Student: The target is a putative lipoprotein from Geobacteraceae, with this sequence: MNKKRIMKLAVSATSLLSFVSLLAGCGGGGGESAPPQIATPTNSLVISTSGTAAALYGVQFTLQLPPGVTLATQGGALAAGVIAPSGGAAGATVTTNYDPVLAPRTVTVSLIKAPPAFPAGFPVGPFMTIIPVLPQGMTLAAGDFTLSSFKAWDDLTTYHEAPQITGAIAAP

The starting minibinder has this sequence: QHYNASPKQVSRFLRNAAKHEDDLFGRLLVKFLKEKGYSEEDLKNPKKVYKIYEEFMEFLKSQQ

A model of the two together, with the target as the first chain:
């Protein structure tokens, strides 16, 4: 992706507006809402695979966010912990493509846990958490999000896709 | 030392992935290879591929 587009101040300004949404509480957060307070409930999505494979070594998908929902950024990139490997994929390398100015509701995610560093890969099942920023009053519902272009690899050496493996989103 | 894949396996992985710019991973690999000036001959060289792979993993961390 073009690094210059990501660094345009428009992205930064939009990111600041997203931070206002994060403060959520309608900016009052700068005031006192939040959290500051530590235990602000944060709903998370869990992304998982289903199907039969002895091991997986990579997953890629595109996530569509519903209107008004964003992903937090810092310094022009997704903020730490917003998208994180979990379960058997803990320790995986996660890479994302998210342009909140040009494509605010679309993020592409790639996860790799493979040889040489991880010869066993990871099992089918839950593999990632995603923490969206919701508008005030919105309840997190998995059905409001869409996975598309889902791919899993069961052998990265041959770059072999496992078409029998599908992805799913869950929410509390 | 923590590698369980042979240099030939890493070479095949990198060369196959670099053919798939339709994937985010492959697109980032091609970007990395161009920025570092690595050629197809480098990806075929078993003596270089572990270093190339490690540098690419660090490149990916910088793209997060």
């Amino acid at each position: 992706m073009n690094k210059k587009r990501i660094m345009k101040l428009a992205v930064s300004a939009t990111s600041l507006l997203s931070f206002v949404s994060l403060l959520a509480g309608c900016g009052g957060g700068g005031g006192e809402s939040a959290p500051p307070q530590i235990a602000t409930p944060t709903n998370s999505l869990v992304i998982s695979t289903s199907g039969t494979a002895a091991a997986l070594y990579g997953v890629q998908f595109t996530l569509q966010l519903p209107p008004g929902v964003t992903l937090a950024t810092q310094g022009g990139a997704l903020a730490a912990g917003v998208i994180a490997p979990s379960g058997g994929a803990a320790g995986a390398t996660v890479t994302t493509n998210y342009d909140p100015v040009l494509a605010p509701r679309t993020v592409t995610v790639s996860l790799i846990k493979a040889p040489p560093a991880f010869p066993a890969g990871f099992p089918v099942g839950p593999f990632m958490t995603i923490i969206p920023v919701l508008p005030q009053g919105m309840t997190l519902a998995a059905g409001d999000f869409t996975l598309s272009s889902f791919k899993a690899w069961d052998d990265l050496t041959t770059y072999h896709e496992a078409p029998q493996i599908t992805g799913a989103i869950a929410a509390p | 030392q923590h590698y369980n894949a042979s240099p030939k396996q890493v070479s095949r992985f990198l060369r196959n992935a670099a053919k798939h710019e339709d994937d985010l991973f492959g697109r980032l690999l091609v970007k990395f290879l161009k920025e570092k000036g690595y050629s197809e001959e480098d990806l075929k060289n078993p003596k270089k591929v572990y270093k190339i792979y490690e540098e690419f993993m660090e490149f990916l961390k910088s793209q997060q």

Tutor: All the structures and binding outcomes here are computed predictions, and none has been measured.

Student: The first mutant is F25L. Binder Phe25, in helix 2, rests against target Ile112. What does leucine do there?

Tutor: It gives a large predicted gain and becomes the working design. Leu25 still meets Ile112, although some contacts elsewhere go, including a salt bridge from binder Asp22 to target Lys151. The smaller aliphatic side chain may fit this spot more easily than a rigid ring.

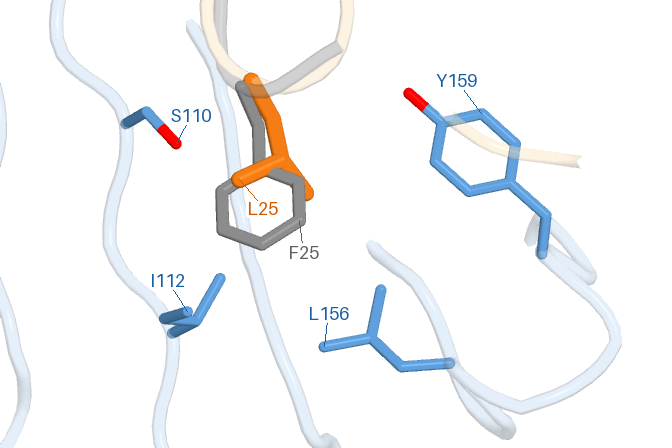
F25L is shown near target Ser110, Ile112, Leu156 and Tyr159, with the old side chain gray, the new one orange and target residues blue. The close-ups each come from a single predicted structure, whose polar contacts are dashed; the text follows the consensus of the predictions, so the two can differ.

Student: Binder Asp23, in a loop, hydrogen-bonds to target Gln60 and Tyr159 and pairs with Lys151, but lies near the like-charged Glu161. What about D23L?

Tutor: It scores far below the working design. Leu23 touches target Gln60, Lys151, Trp153 and Tyr159, but forms neither the hydrogen bonds nor the salt bridge. Nonpolar contact apparently cannot make up for them.

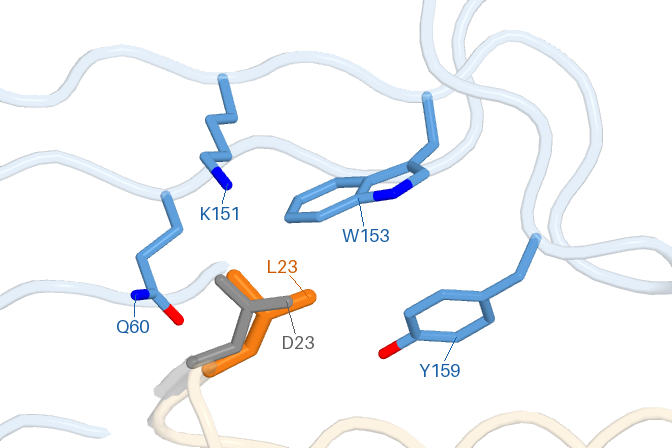
D23L is shown with target Gln60, Lys151, Trp153 and Tyr159.

Student: And D23V, which puts a smaller, branched side chain among the same partners?

Tutor: Predicted affinity is again much lower. The mutant has no reliable modelled placement, so its contacts are unknown, but valine likewise has no polar group to offer.

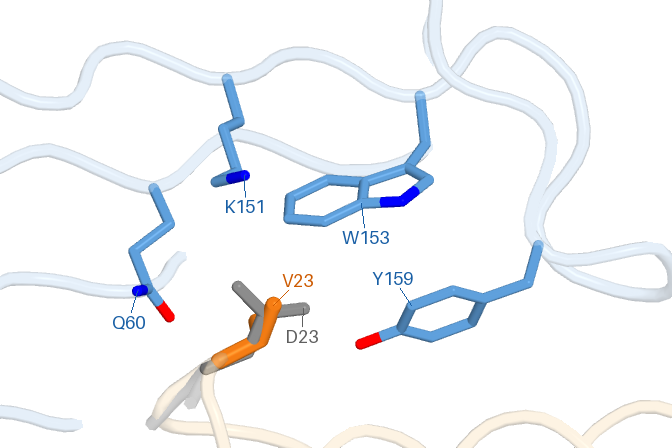
D23V is shown with target Gln60, Lys151, Trp153 and Tyr159.

Student: L25G removes the binder side chain that meets target Ile112. What follows?

Tutor: A large predicted loss, with no dependable bound arrangement. Glycine probably gives up the hydrophobic contact and may also loosen helix 2.

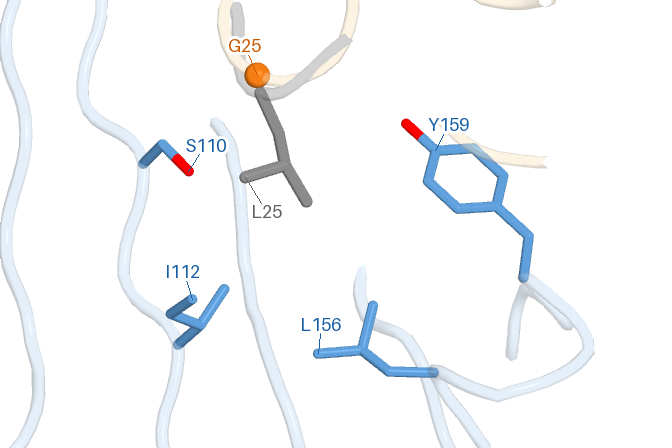
L25G is overlaid on the earlier pose, beside target Ser110, Ile112, Leu156 and Tyr159.

Student: In helix 1, binder Gln9 lies against target Thr157. How does Q9L fare?

Tutor: The modelled interaction gets weaker. Leu9 only grazes Thr157, while binder Tyr3 and Gln64 pick up contacts with target Pro116 and Val94, respectively. Glutamine's longer, polar side chain may suit the threonine better.

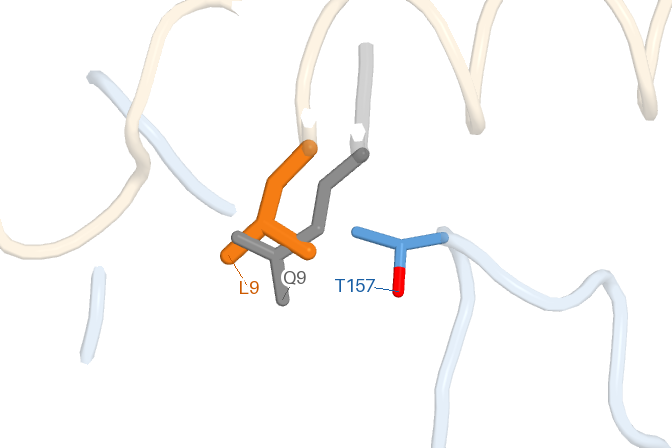
Q9L is shown beside target Thr157.

Student: Binder Tyr3, in the N-terminal loop, touches target Pro119. What does Y3E do?

Tutor: Predicted affinity is about the same, and the working design keeps tyrosine. Glu3 hardly reaches Pro119, which suggests that this ring contact contributes little.

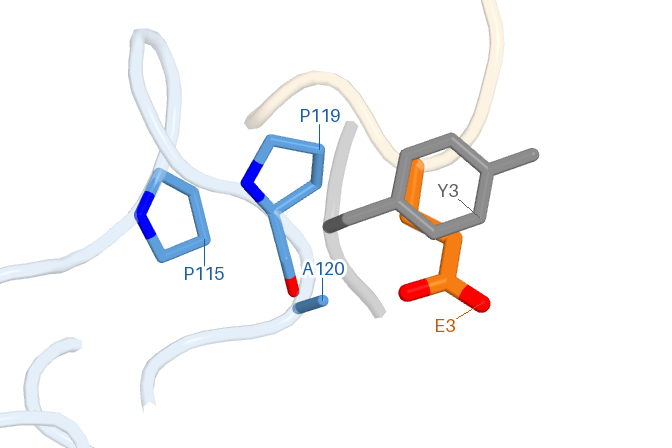
Y3E is shown with target Pro115, Pro119 and Ala120.

Student: Binder Phe13, in helix 1, contacts target Leu156 and Thr157, with a backbone hydrogen bond to the latter. What if F13Y adds a hydroxyl?

Tutor: The mutant is predicted to bind much more weakly. Tyr13 keeps Leu156 but loses Thr157, hydrogen bond included, despite contacts gained elsewhere. The hydroxyl may be hard to accommodate and push the residue out of position.

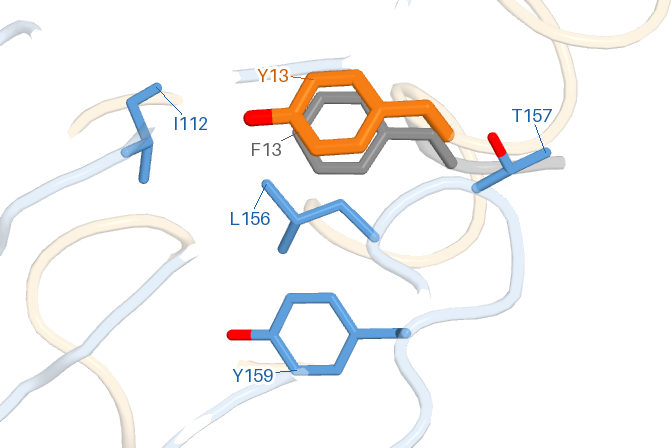
F13Y is shown with target Ile112, Leu156, Thr157 and Tyr159.

Student: Binder Leu24, in helix 2, sits on the target's strands at Thr96, Asn97, Thr108 and Ser110, and its backbone bonds to Gln60. How about L24Q?

Tutor: It scores far below the working design. Gln24 keeps the Gln60 bond and the Thr108 contact, and adds hydrogen bonds to target Ser110 and the Thr95 backbone, but no longer lies against Thr96 or Asn97. Polar residues can still present a surface for hydrophobic packing, and the new bonds probably do not repay the cost of stripping water from an amide.

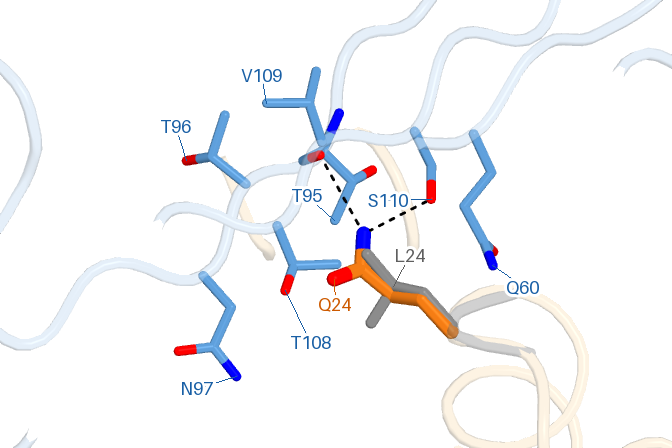
L24Q is shown with the old binder overlaid on the new pose, near target Gln60, Thr95, Thr108 and Ser110.

Student: D23T replaces the binder aspartate that pairs with target Lys151 and bonds to Gln60 and Tyr159. What happens?

Tutor: Predicted affinity is higher, so D23T joins F25L in the working design. Thr23 nestles against target Lys151, Trp153 and Tyr159 and keeps the Tyr159 hydrogen bond, while binder Leu25 now reaches Tyr159 too. Valine has nearly the same shape, so the hydroxyl is the likely difference between them. Removing a negative charge near target Glu161 may also offset the lost salt bridge.

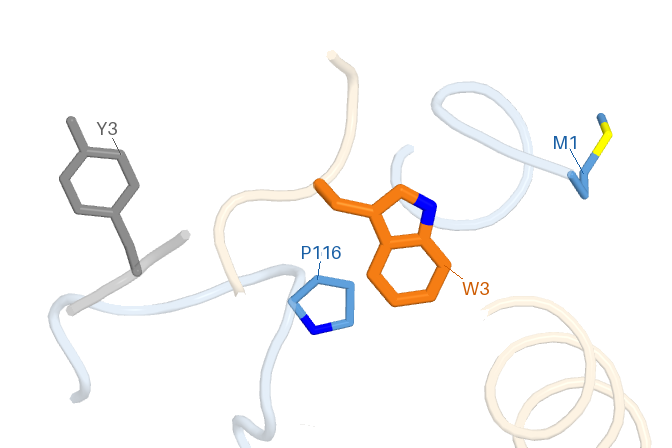
Y3W is shown with target Met1 and Pro116.

Student: Set that comparison aside for a moment: Y3W precedes it, and is made on the design carrying F25L alone, where binder Tyr3 touches target Pro119. How does it compare?

Tutor: It scores about level with that design and is not kept. Trp3 moves to target Pro116, while binder Asn4 takes over Pro119 and binder Tyr53 meets target Ala114. Position 3 seems tolerant of very different side chains. The mutants from here start from F25L/D23T.

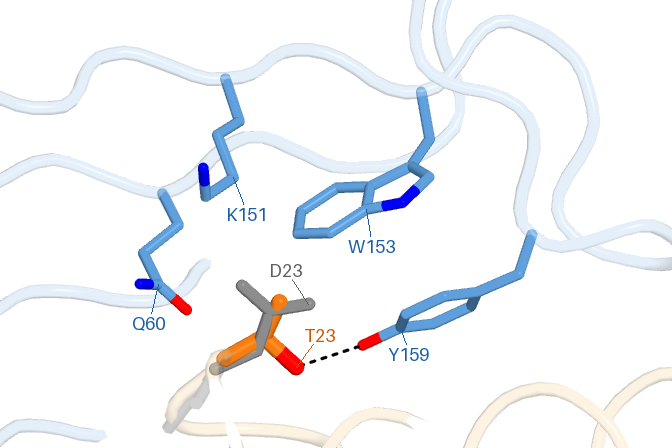
D23T is shown with target Gln60, Lys151, Trp153 and Tyr159.

Student: With Thr23 in place, binder Leu24 still covers target Thr96, Asn97, Thr108 and Ser110. What does L24Q do in this setting?

Tutor: It again brings a large predicted loss. Gln24 touches target Gln60 and Thr108 and bonds to both the side chain and backbone of Ser110, but leaves Thr96 and Asn97. Binder Asp22 also comes near target Glu161, a like charge. Added hydrogen bonds again seem a poor trade for leucine's fit.

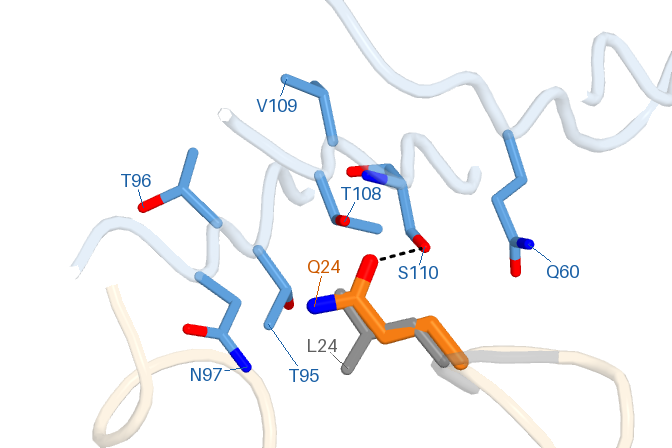
L24Q is shown with target Gln60, Thr96, Asn97, Thr108 and Ser110.

Student: Binder Thr23 touches target Lys151 and Trp153 and bonds to Tyr159. What about T23H?

Tutor: It is predicted to bind more weakly. His23 hydrogen-bonds to target Tyr159 and Ser110 and touches Gln60 and Trp153, but leaves Lys151, and binder Leu25 loses Tyr159. The ring supplies polarity, yet may be too bulky to preserve the neighboring packing.

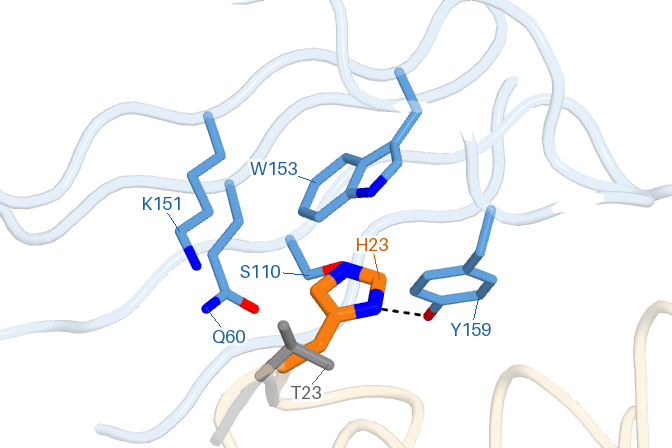
T23H is shown with target Gln60, Ser110, Lys151, Trp153 and Tyr159.

Student: Next is R12K/K61F/Q64F. Binder Arg12 in helix 1 contacts target Thr157, Lys61 in helix 4 brushes target Thr93, and the terminal Gln64 bonds to the backbone of target Val94. What is the result?

Tutor: The modelled interaction gets much weaker. The binder shifts, with Lys12 only skimming target Thr157 and Thr158, Phe61 finding no consistent partner, and Phe64 lying on target Val94 and Thr95. Binder Leu25, Leu28 and Leu60 lose target Tyr159, Thr95 and Thr93, respectively. Those losses may explain the drop, but no single edit can be blamed.

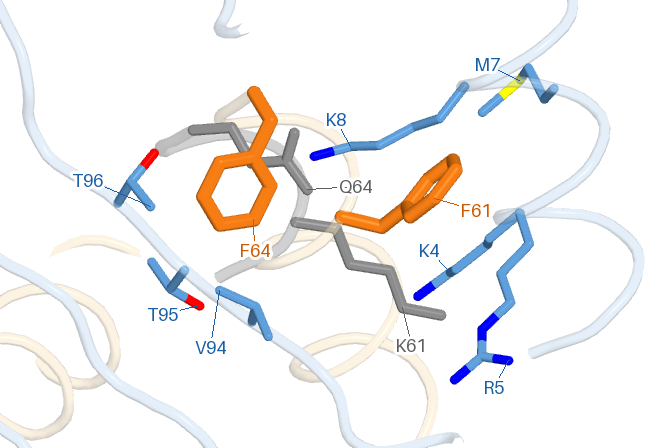
Q64F and K61F are shown with target Lys4, Arg5, Met7, Lys8, Val94, Thr95 and Thr96.

Student: L24A leaves a methyl group where binder Leu24 spans target Thr96, Asn97, Thr108 and Ser110. How does it score?

Tutor: Far below the working design, and its placement on the target is uncertain. Together with the glutamine results, this suggests that position 24 needs both bulk and nonpolar character.

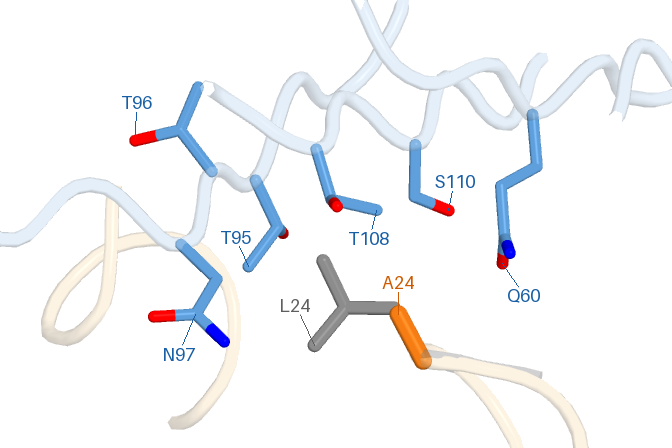
L24A is overlaid on the earlier pose, near target Gln60, Thr96, Asn97, Thr108 and Ser110.

Student: T23K puts a positive charge where binder Thr23 meets target Lys151, Trp153 and Tyr159. What is predicted?

Tutor: Much lower predicted affinity, with no trustworthy bound structure. Although target Glu161 is nearby, lysine may be too long for the site or be repelled by Lys151.

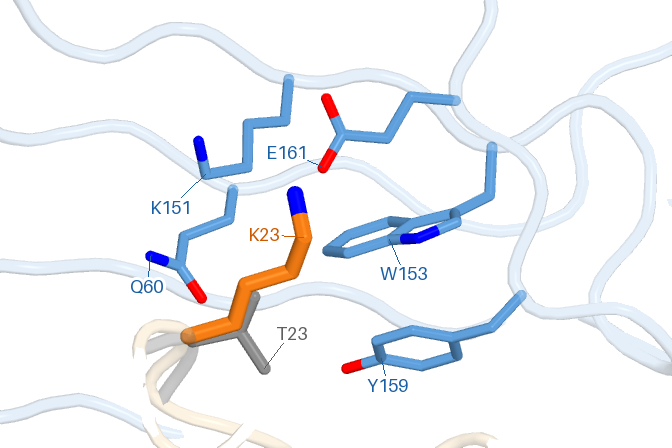
T23K is overlaid on the earlier pose, near target Gln60, Lys151, Trp153, Tyr159 and Glu161.

Student: Binder Phe13 now touches target Leu156 and Tyr159 and retains its backbone bond to Thr157. How does F13Y fare alongside Thr23?

Tutor: It is a large predicted loss here as well. Tyr13 holds only the Leu156 contact. Seeing this in both backgrounds strengthens the inference that the site prefers a ring without a polar tip.

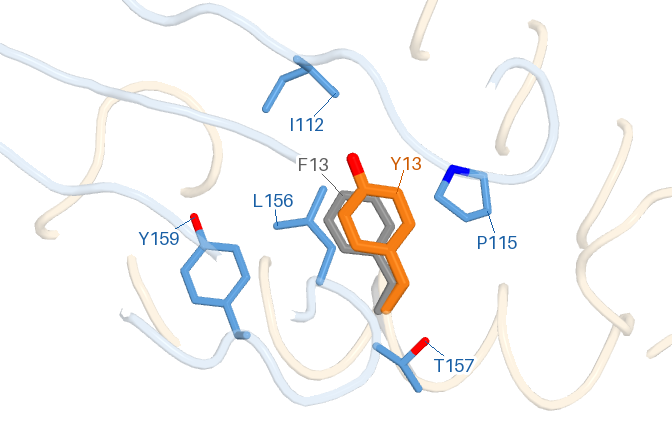
F13Y is shown with target Ile112, Pro115, Leu156, Thr157 and Tyr159.

Student: Binder Arg27, in helix 2, makes glancing contact with target Asn97. What does R27K change?

Tutor: Predicted affinity is essentially unchanged, so arginine stays. The binder shifts and Lys27 has no lasting target contact, consistent with a peripheral position.

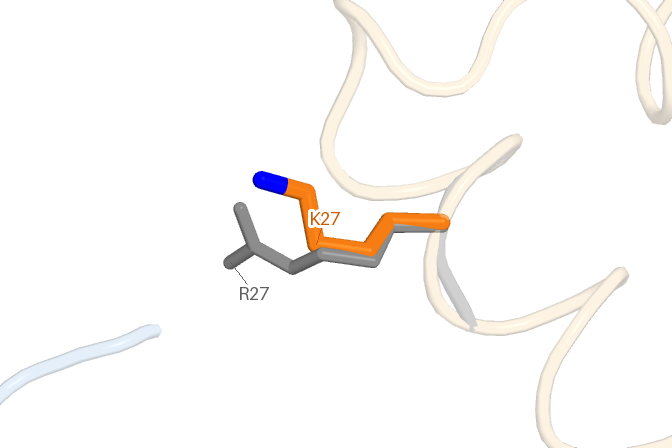
R27K is shown with the old binder overlaid on the new pose and no target residue close enough to draw.

Student: Consider R12L/G26Q/L60K. Binder Arg12 lies against target Thr157, Gly26 in helix 2 just reaches target Tyr159, and Leu60 in helix 4 rests on target Thr93. How does it do?

Tutor: It is predicted to bind far more weakly, and no clear bound arrangement emerges. Crowding at position 26 or lost packing at 12 or 60 could contribute, but their effects cannot be separated.

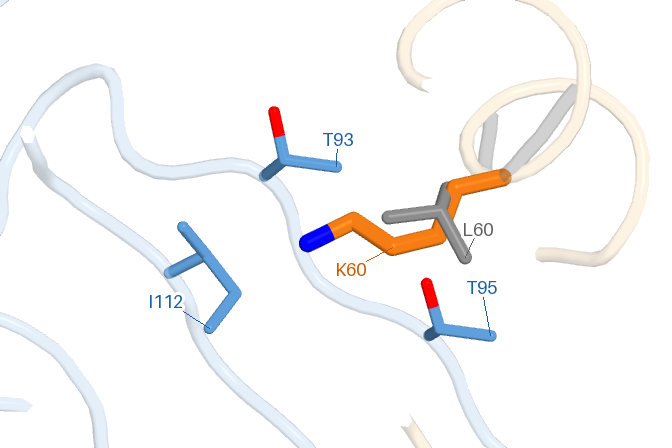
L60K is overlaid on the earlier pose, near target Thr93, Thr95 and Ile112.

Student: What about H2K/M57F/Q63Y? Binder His2, near the N-terminus, has no regular partner, Met57 in helix 4 grazes target Thr93, and Gln63 in the tail brushes target Thr95 and Thr96.

Tutor: The modelled interaction gets stronger, and this becomes the working design. Phe57 lies against target Thr93, Ile112, Ala114 and Pro115, Tyr63 forms a backbone hydrogen bond with target Thr96, and Lys2 only skims target Pro116. The binder shifts, so its Tyr3 meets target Ala117, its Asn4 bonds to that residue's backbone, and its Ala5 meets target Phe118. Binder Tyr53 gives up target Pro115 and Pro116. The new ring plausibly fills a hydrophobic patch, but the credit belongs to the edits as a group.

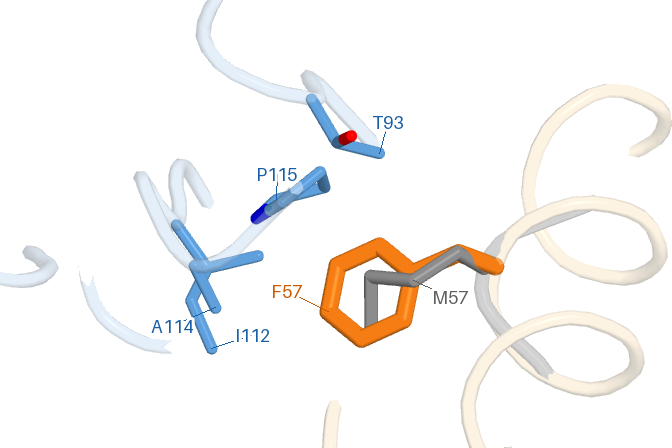
M57F is shown with target Thr93, Ile112, Ala114 and Pro115.

Student: Which design is best overall?

Tutor: The one carrying H2K/D23T/F25L/M57F/Q63Y, which has a confidently modelled interface and is predicted to bind far more tightly than the start. Its sequence is: QKYNASPKQVSRFLRNAAKHEDTLLGRLLVKFLKEKGYSEEDLKNPKKVYKIYEEFFEFLKSYQ

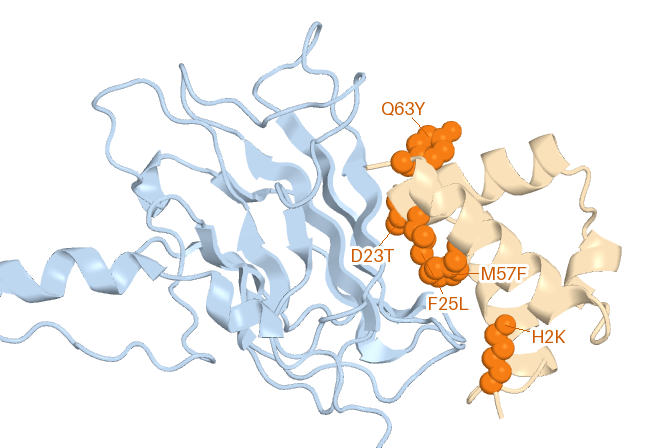
The whole final complex is shown with the target pale blue, the binder pale orange and the side chains that differ from the start as orange spheres.

Student: So what does this target want from a binder?

Tutor: The predictions favor closely fitted nonpolar side chains at the center. Binder Phe13 lies against target Ile112, Phe118, Leu156 and Tyr159, binder Leu24 spans the strands around target Asn97, Thr108 and Ser110, and binder Leu25 meets target Ile112 and Tyr159. At binder position 23, they favor a small, neutral side chain that can hydrogen-bond to target Tyr159, with threonine the best of those tried. They also favor binder Phe57 together with Lys2 and Tyr63, in a pose with backbone hydrogen bonds to target Thr96 and Ala117. Binder positions 3 and 27 tolerate the edits tried, while position 9 does better with glutamine than leucine.

The predictions argue against a hydroxyl on the ring at 13, glutamine or alanine at 24, glycine or a return to phenylalanine at 25, and a purely nonpolar, bulky or positive side chain at 23. They also suggest that extra hydrogen bonds are not worth having when they cost the central packing.